User: The target is a MarR family winged helix-turn-helix transcriptional regulator from Thermotogaceae.

Target sequence: MNESSILKKFFMVQRLQFQILHKELEKHGIHPGQPPMLMIVANHEGITQNRIAEELNVKPATVAIMLRRMERAGLIRREQDEKDRRLQRVYLTEKGKLYCDFLKQHSQSMETVITKGFTDPEKKQLESFLSRIITNLENHLRGEVND

Starting binder sequence: KLDREFLLEFASFLVDYYFEEKGLPEPSYERFSELVIRFTFSVSGDATIDELFELGEEHFDSILN

Folding the sequences together gives this model.
């Protein structure tokens, strides 16, 4: 049933890729569903909670929820600033660094997995078909706006 | 616009958060992934993170009830 629809196949591909990531994280003791701020912390270790809220353009209360969950998961640690005790500075744990490494590597490895057994001409043709689909959709959106 | 990887990670957080806040048992890998992907397809590309947070609770309530 789902195999007969191009749109259903797009959905299935995305769902399966995410399911694979979920299973890989669980194998390494990393609960999936972590807030998407670990890369911000990785790039700016010692960043303050308020600075994270500014970078994400979100309410401080939302950042507080996300940080508490990541700390509970053992992915970050927080320390009071020595000079301004009102400031909380955020650092990655070793587990947090591993999670970041998995996220960086997963996307690259999935490209290889999804095209396993494809020849180079087949990969190029697939990319061409996907590009044409993107163009058709962009044109459709442009037509709706131009009315 | 939100990066696609960011949106997937944020949606994952929302599903996990929702299940915990509602006291629901942890979903299967398949169910978790389905909820995440369906959410990412249901939201506007120009929604803010705060808007996504509020929409997530409503969205998952509508699916699970």
């Amino acid at each position: 049933m789902n195999e007969s629809s191009i749109l259903k196949k797009f959905f299935m591909v995305q769902r399966l890729q995410f399911q694979i990531l979920h299973k890989e994280l669980e194998k390494h003791g990393i609960h999936p569903g972590q807030p998407p701020m670990l890369m911000i912390v990785a790039n700016h270790e010692g960043i303050t909670q308020n600075r994270i809220a500014e970078e994400l353009n979100v309410k401080p209360a939302t950042v507080a929820i996300m940080l508490r969950r990541m700390e509970r998961a053992g992915l970050i640690r927080r320390e009071q600033d020595e000079k301004d005790r009102r400031l909380q500075r955020v650092y990655l744990t070793e587990k947090g660094k591993l999670y970041c490494d998995f996220l960086k590597q997963h996307s690259q490895s999935m490209e290889t997995v999804i095209t396993k057994g494809f020849t180079d001409p087949e990969k190029k043709q697939l990319e061409s078909f996907l590009s044409r689909i993107i163009t058709n959709l962009e044109n459709h959106l442009r037509g709706e706006v131009n009315d | 616009k939100l990066d696609r990887e960011f949106l997937l990670e944020f949606a994952s957080f929302l599903v996990d958060y929702y299940f915990e806040e509602k006291g629901l048992p942890e979903p299967s890998y398949e169910r978790f992934s389905e909820l995440v992907i369906r959410f990412t397809f249901s939201v506007s590309g120009d929604a803010t993170i705060d808007e996504l947070f509020e929409l997530g609770e409503e969205h998952f309530d509508s699916i699970l009830n």

Expert: All structures and binding outcomes here are computational estimates, and none has been measured.

User: How does binding shift, if at all, with S12D+F13W+S33Y+I49T in the binder?

Expert: Predicted binding shifts sharply downward, and the variant cannot be placed reliably on the target. In the starting binder, S12 touches the target's F18, F13 lies against its P35, M66 and R69, S33 hydrogen-bonds to its Q19 backbone, and I49 meets its L56 and V58. Added charge, extra bulk or lost hydrophobic surface could each be responsible.

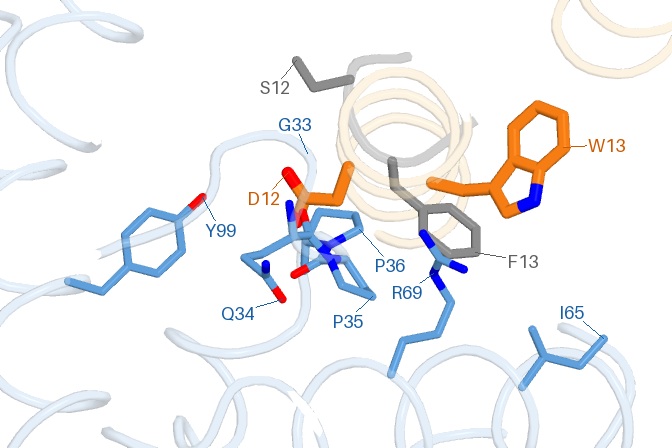
F13W and S12D overlaid on the earlier pose near target G33, P35 and R69, with old side chains gray, new ones orange and target residues blue. Only one of the repeated predictions is pictured each time, with dashes for its possible hydrogen bonds; some don't hold up in repeat predictions, and the text doesn't count them.

User: Is R4L+I37F a favourable change?

Expert: Yes, it is predicted to be favourable, and it becomes the current lead. In the binder's second helix, F37 keeps the isoleucine's contacts with target F11, Q14 and R15 and also reaches F18. In the first helix, L4 only grazes target Q14, to which arginine was hydrogen-bonded. Broader aromatic contact may outweigh that loss, though the mutations are not tested separately.

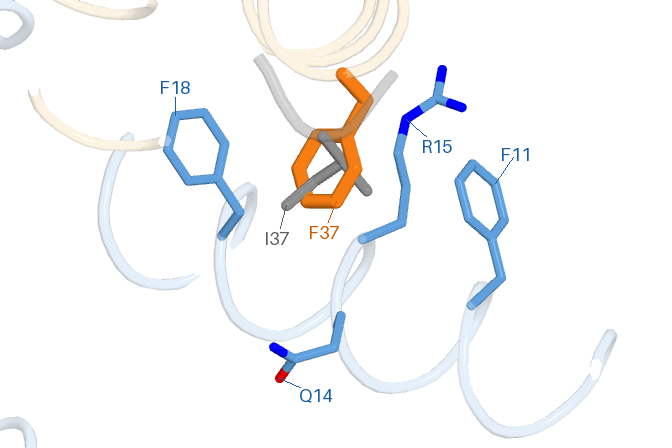
I37F beside target F11, Q14, R15 and F18.

User: Does F10M+S12F+F32R lose or gain affinity relative to the current lead?

Expert: It loses a great deal of predicted affinity and has no dependable pose. The lead's F10 rests against target P36 and M66, its F32 against target F18 and H22, and its S12 skims target F18 and G33. Removing two rings while adding another may disturb the fit in this background.

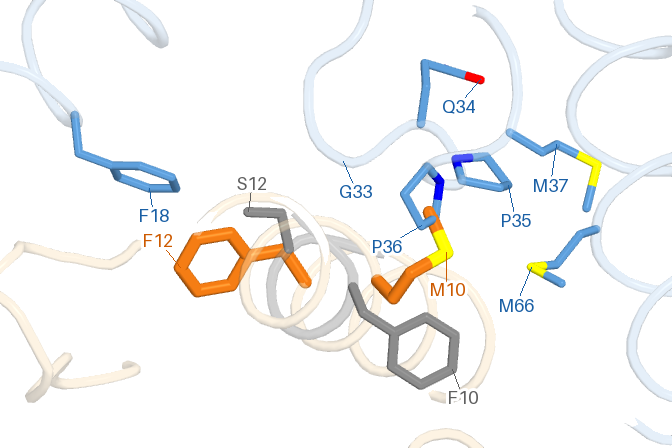
F10M and S12F overlaid on the earlier pose near target F18, G33, P36 and M66.

User: True or false: S33L+I49Y+G56A binds less tightly than the current lead.

Expert: False; it is predicted to bind more tightly and takes over as lead. Binder L33 trades serine's hydrogen bond to target R15 for nonpolar contact with it, staying against F18 and Q19. In the third helix, binder Y49 retains target L56 and V58 and extends to P36. Binder position 56 stays off the interface, though alanine generally stabilizes helices better than glycine. Wider hydrophobic coverage plausibly offsets a lost salt bridge between binder D16 and target R69.

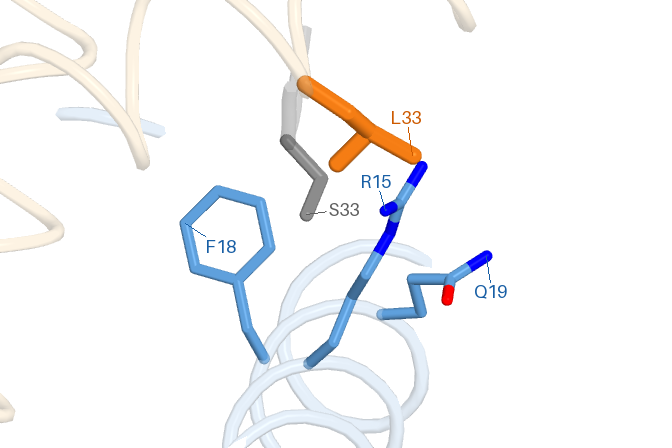
S33L beside target R15, F18 and Q19.

User: Which way does L4W+L8F+Y49F move binding?

Expert: Far downward in the prediction, leaving the binding mode uncertain. The lead's L4 touches target Q14, its L8 target F18, and its Y49 target P36, L56 and V58. Larger rings may crowd the first helix, or the tyrosine hydroxyl may matter, but the old contacts do not settle it.

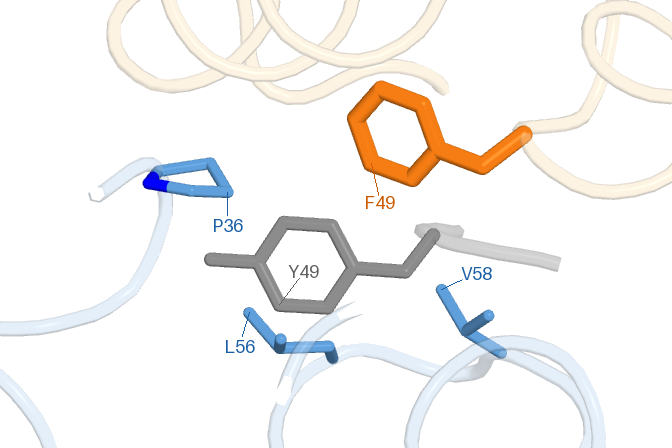
Y49F with target P36, L56 and V58.

User: Would D16E+F53M be favourable?

Expert: No, it is predicted to be strongly unfavourable, with no trustworthy pose. Binder D16 only brushes target H31 and R69, while binder F53 sits against target T62 and I65. Flexible methionine may cover that helix less well than a flat ring, although the longer acid could also contribute.

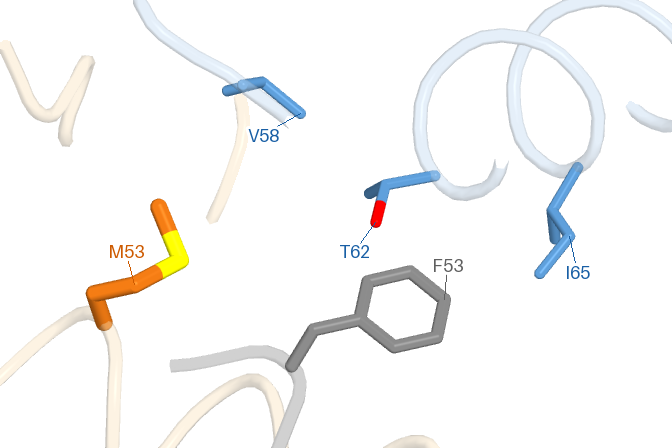
F53M overlaid on the earlier pose near target V58, T62 and I65.

User: Is affinity lost or gained with E5Q+F10I+F32T+F41L?

Expert: Much is lost, by prediction, and the placement becomes unreliable. In the lead, E5 meets target L103 and H106, F10 covers target P35, P36 and M66, F32 touches target F18, and F41 touches target F11. Shrinking three aromatic side chains together may remove too much nonpolar surface.

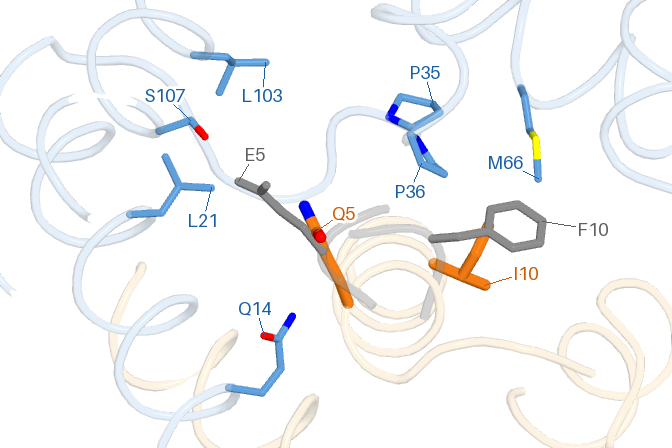
F10I and E5Q near target L21, P35, P36, M66 and L103.

User: True or false: E9P+V36I+D50L+F53W weakens binding.

Expert: True; predicted binding is far weaker, and no convincing pose emerges. The lead's E9 hydrogen-bonds to target H22, Y99 and the G33 backbone, and its D50 to target T62 and the K59 backbone. Neither new side chain can make those bonds, and proline tends to break helices. The other mutations enlarge binder V36, against target F18, and binder F53, against target T62 and I65, so the cause is ambiguous.

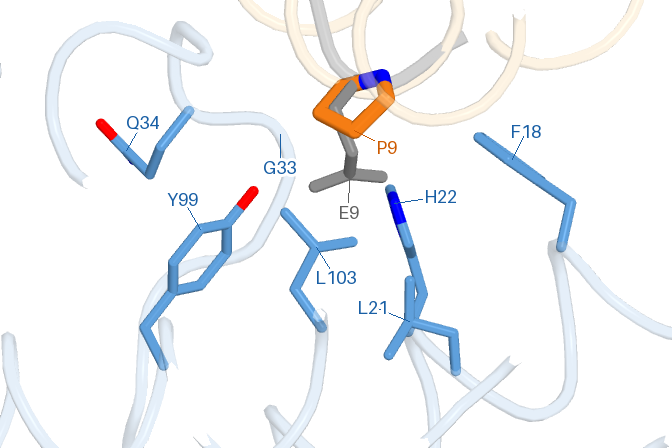
E9P overlaid on the earlier pose near target H22, G33 and Y99.

User: What shift comes with E9F+S12R+L33M?

Expert: A steep predicted drop, with the complex poorly defined. Phenylalanine cannot supply the hydrogen bonds of binder E9, which is one likely cost. Arginine also brings bulk and charge where binder S12 meets target G33, and methionine reshapes the contact of binder L33 with target R15, F18 and Q19.

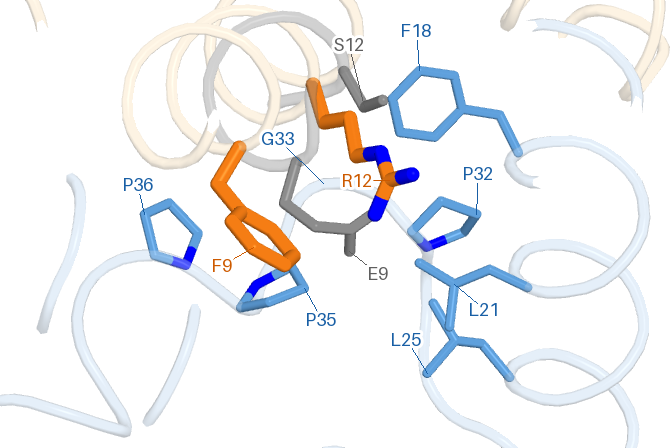
E9F and S12R near target F18, L21, P32 and G33.

User: Does L33Y+F37H count as favourable?

Expert: No, the prediction is very unfavourable and offers no reliable pose. The lead's L33 and F37 sit a helical turn apart, and both contact target R15 and F18. Tyrosine may be too large there, and histidine too polar to replace phenylalanine.

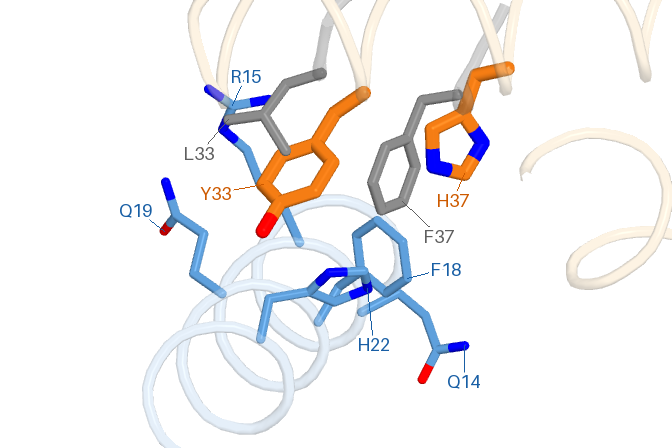
L33Y and F37H near target Q14, R15, F18 and Q19.

User: Does L33I+F37A+D50E+F53H gain affinity or lose it?

Expert: It is expected to lose heavily, and its position on the target is unresolved. The lead's F37 ring, against target Q14, R15 and F18, disappears, and its F53, against target T62 and I65, turns polar. Binder L33 changes its branching, and lengthening binder D50 may misalign the bonds to target K59 and T62. Both the second and third helices could be losing their hold.

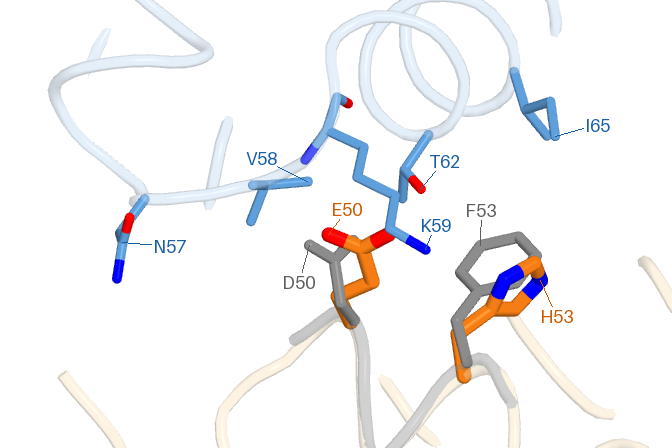
D50E and F53H overlaid on the earlier pose near target K59, T62 and I65.

User: True or false: E5L+F10M binds less tightly than the current lead.

Expert: False; tighter binding is predicted, and this is the new lead. Binder L5 keeps target L103 and H106 and adds L21, a largely nonpolar patch that probably suits leucine better than glutamate. Binder M10 holds target P35 and P36 but gives up M66. Binder Y49 now contacts that methionine and hydrogen-bonds to the target's M37 backbone. F10M also appeared in a much poorer variant, so its effect may depend on accompanying mutations.

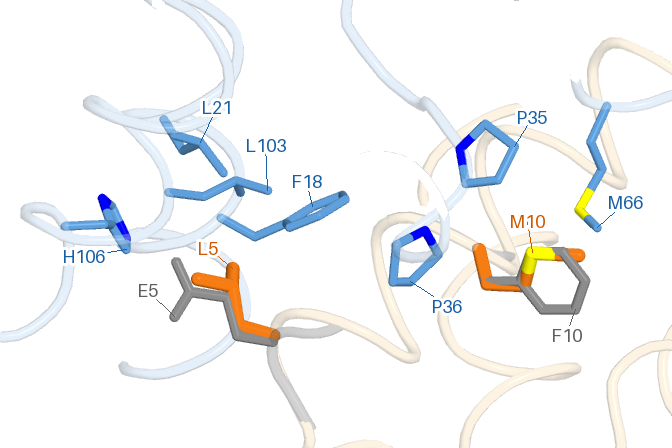
F10M and E5L with target L21, P35, P36, L103 and H106.

User: How does binding respond to E9K+Y17L?

Expert: It shifts far downward in the model, which finds no secure pose. Lysine reverses the charge of binder E9 and cannot accept its hydrogen bonds from target H22, Y99 and G33. Leucine removes the ring that binder Y17 lays against target I65 and R69. Either loss could explain the drop.

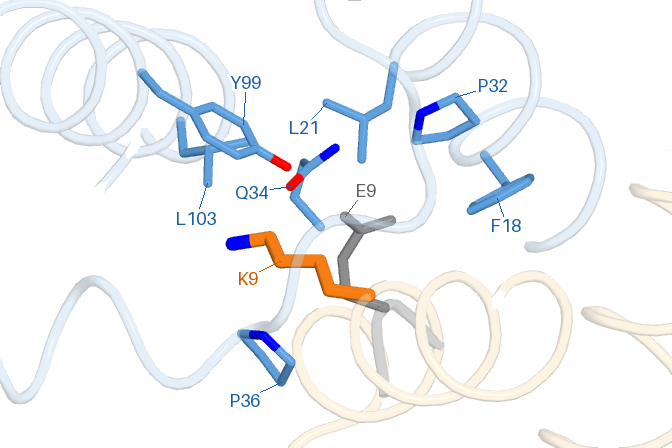
E9K near target L21, Q34 and Y99.

User: Is F6W+M10A+Y49Q+D50M favourable?

Expert: No, it is computed to be highly unfavourable, without a credible pose. Binder F6, against target P36 and L103, grows, while binder M10, against target P35 and P36, shrinks. Binder Y49 loses the ring spanning target P36, M37, L56, V58 and M66, and binder D50 loses its hydrogen-bonding carboxylate. Disruption around the target's P36 may be part of the problem.

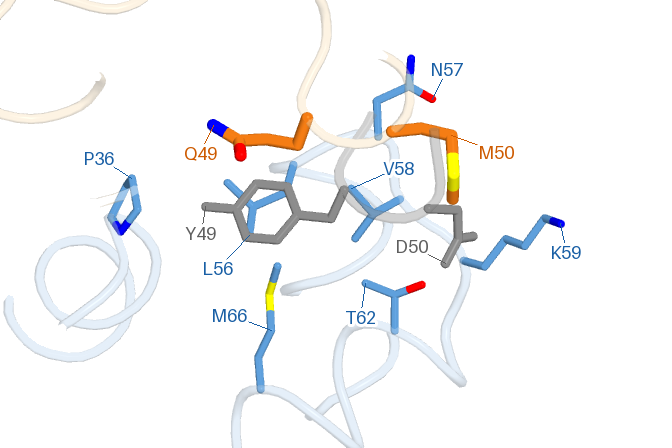
Y49Q and D50M near target P36, L56, V58, K59 and T62.

User: Does affinity rise or fall with F6L+S12N+F32A+Y49H?

Expert: Predicted affinity falls a long way, and the pose is uncertain. Binder F6 and F32 lose the rings that meet target P36 and L103, and target H22, respectively. Binder S12 has only glancing contacts to lose. Histidine is smaller and more polar than binder Y49, so it probably fills that hydrophobic site less well.

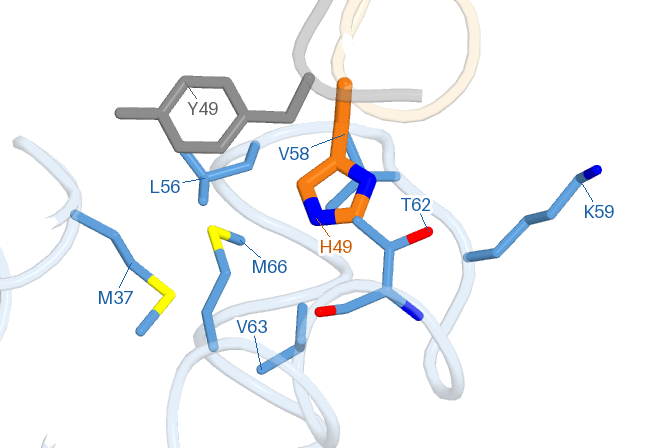
Y49H overlaid on the earlier pose near target M37, L56, V58 and M66.

User: True or false: L8M+S12F+F32R+V36A loosens binding.

Expert: False; modelled binding is tighter, making this the current lead. Binder F12 settles against target H22 and G33, which serine only grazed. Binder R32 leaves target H22 and hydrogen-bonds to H31 and the P32 backbone, suiting a long polar side chain to that loop. Binder M8 keeps target F18, while binder A36 withdraws from it.

This design contains all of F10M+S12F+F32R, which fared very badly earlier. The smaller A36 might make room for F12, but other positions have changed too, so that remains an inference.

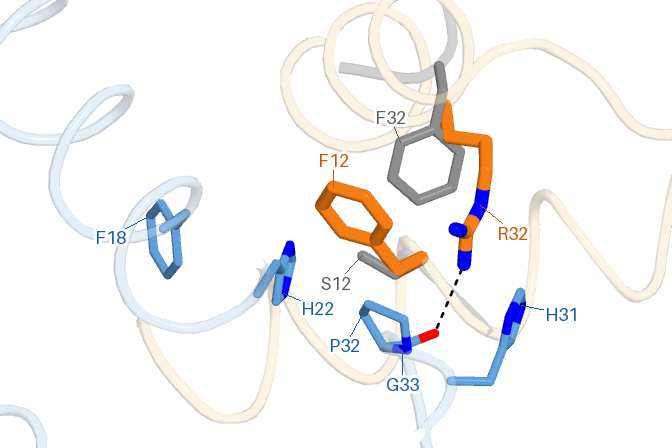
S12F and F32R with target H22, H31, P32 and G33.

User: Does D3S+E58K shift binding?

Expert: Predicted binding stays about the same, and the lead is kept. Neither binder position, 3 in the opening loop or 58 in the third helix, has lasting contact with the target before or after. That probably explains why the charge changes matter little.

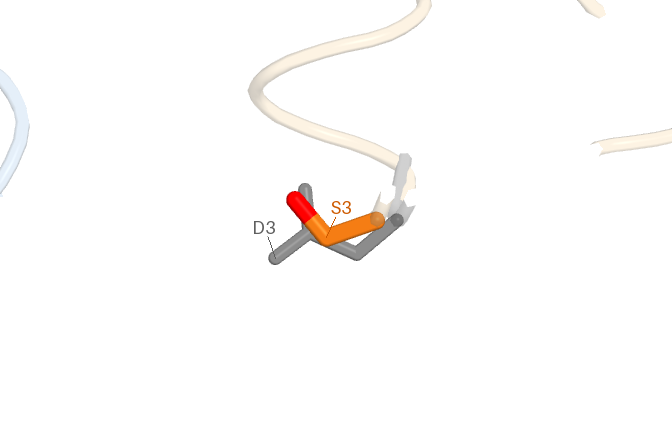
D3S, with no target residue close enough to be drawn.

User: Is D16Y+L33I a favourable change?

Expert: No, it is predicted to be markedly unfavourable. Binder Y16 preserves the hydrogen bond to target H31 and adds contact with H31 and P32. Binder I33 keeps target Q19 and trades R15 for F18. Elsewhere, binder L2 loses target P36, and binder L5 loses target F18 and L103. The first helix may be displaced, but the mixed gains and losses do not fully explain so large a drop.

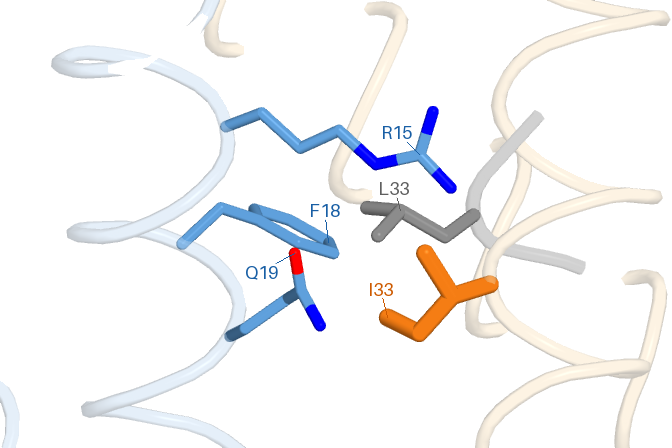
L33I beside target R15, F18 and Q19.

User: Which design is best overall, and what does this target want from a binder?

Expert: The best carries R4L+I37F, S33L+I49Y+G56A, E5L+F10M and L8M+S12F+F32R+V36A. It is predicted to bind far better than the start, with a confidently modelled interface.

Final binder sequence: KLDLLFLMEMAFFLVDYYFEEKGLPEPSYERRLELAFRFTFSVSGDATYDELFELAEEHFDSILN

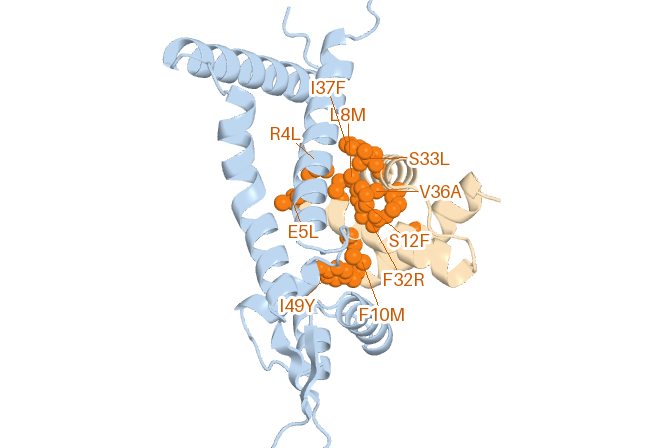
The final complex, with the target pale blue, the binder pale orange and side chains that differ from the start as orange spheres.

The predictions favour hydrophobic side chains along the binder's first helix: L5 and F6 near target L103, M8 at target F18, M10 and F13 at target P35, F12 at target H22, and Y17 at target I65 and R69. The second helix suits L33 and aromatic F37 around target R15. The third suits the rings of Y49, across target P36, L56, V58 and M66, and F53, at target T62 and I65.

They also favour well-placed polar groups: binder E9 bonding to target H22, Y99 and G33, binder D16 and R32 to target H31, and binder D50 to target K59 and T62. Binder E20 pairs with target R69 and R72, though it is never varied.

The predictions argue against replacing the binder's acids at 9, 16 and 50, shrinking its rings at 37, 49 and 53 or making them more polar, and swapping its L33 even for isoleucine. Every variant combines mutations, so these preferences are inferred, and a substitution that fares poorly in one background may still fit another.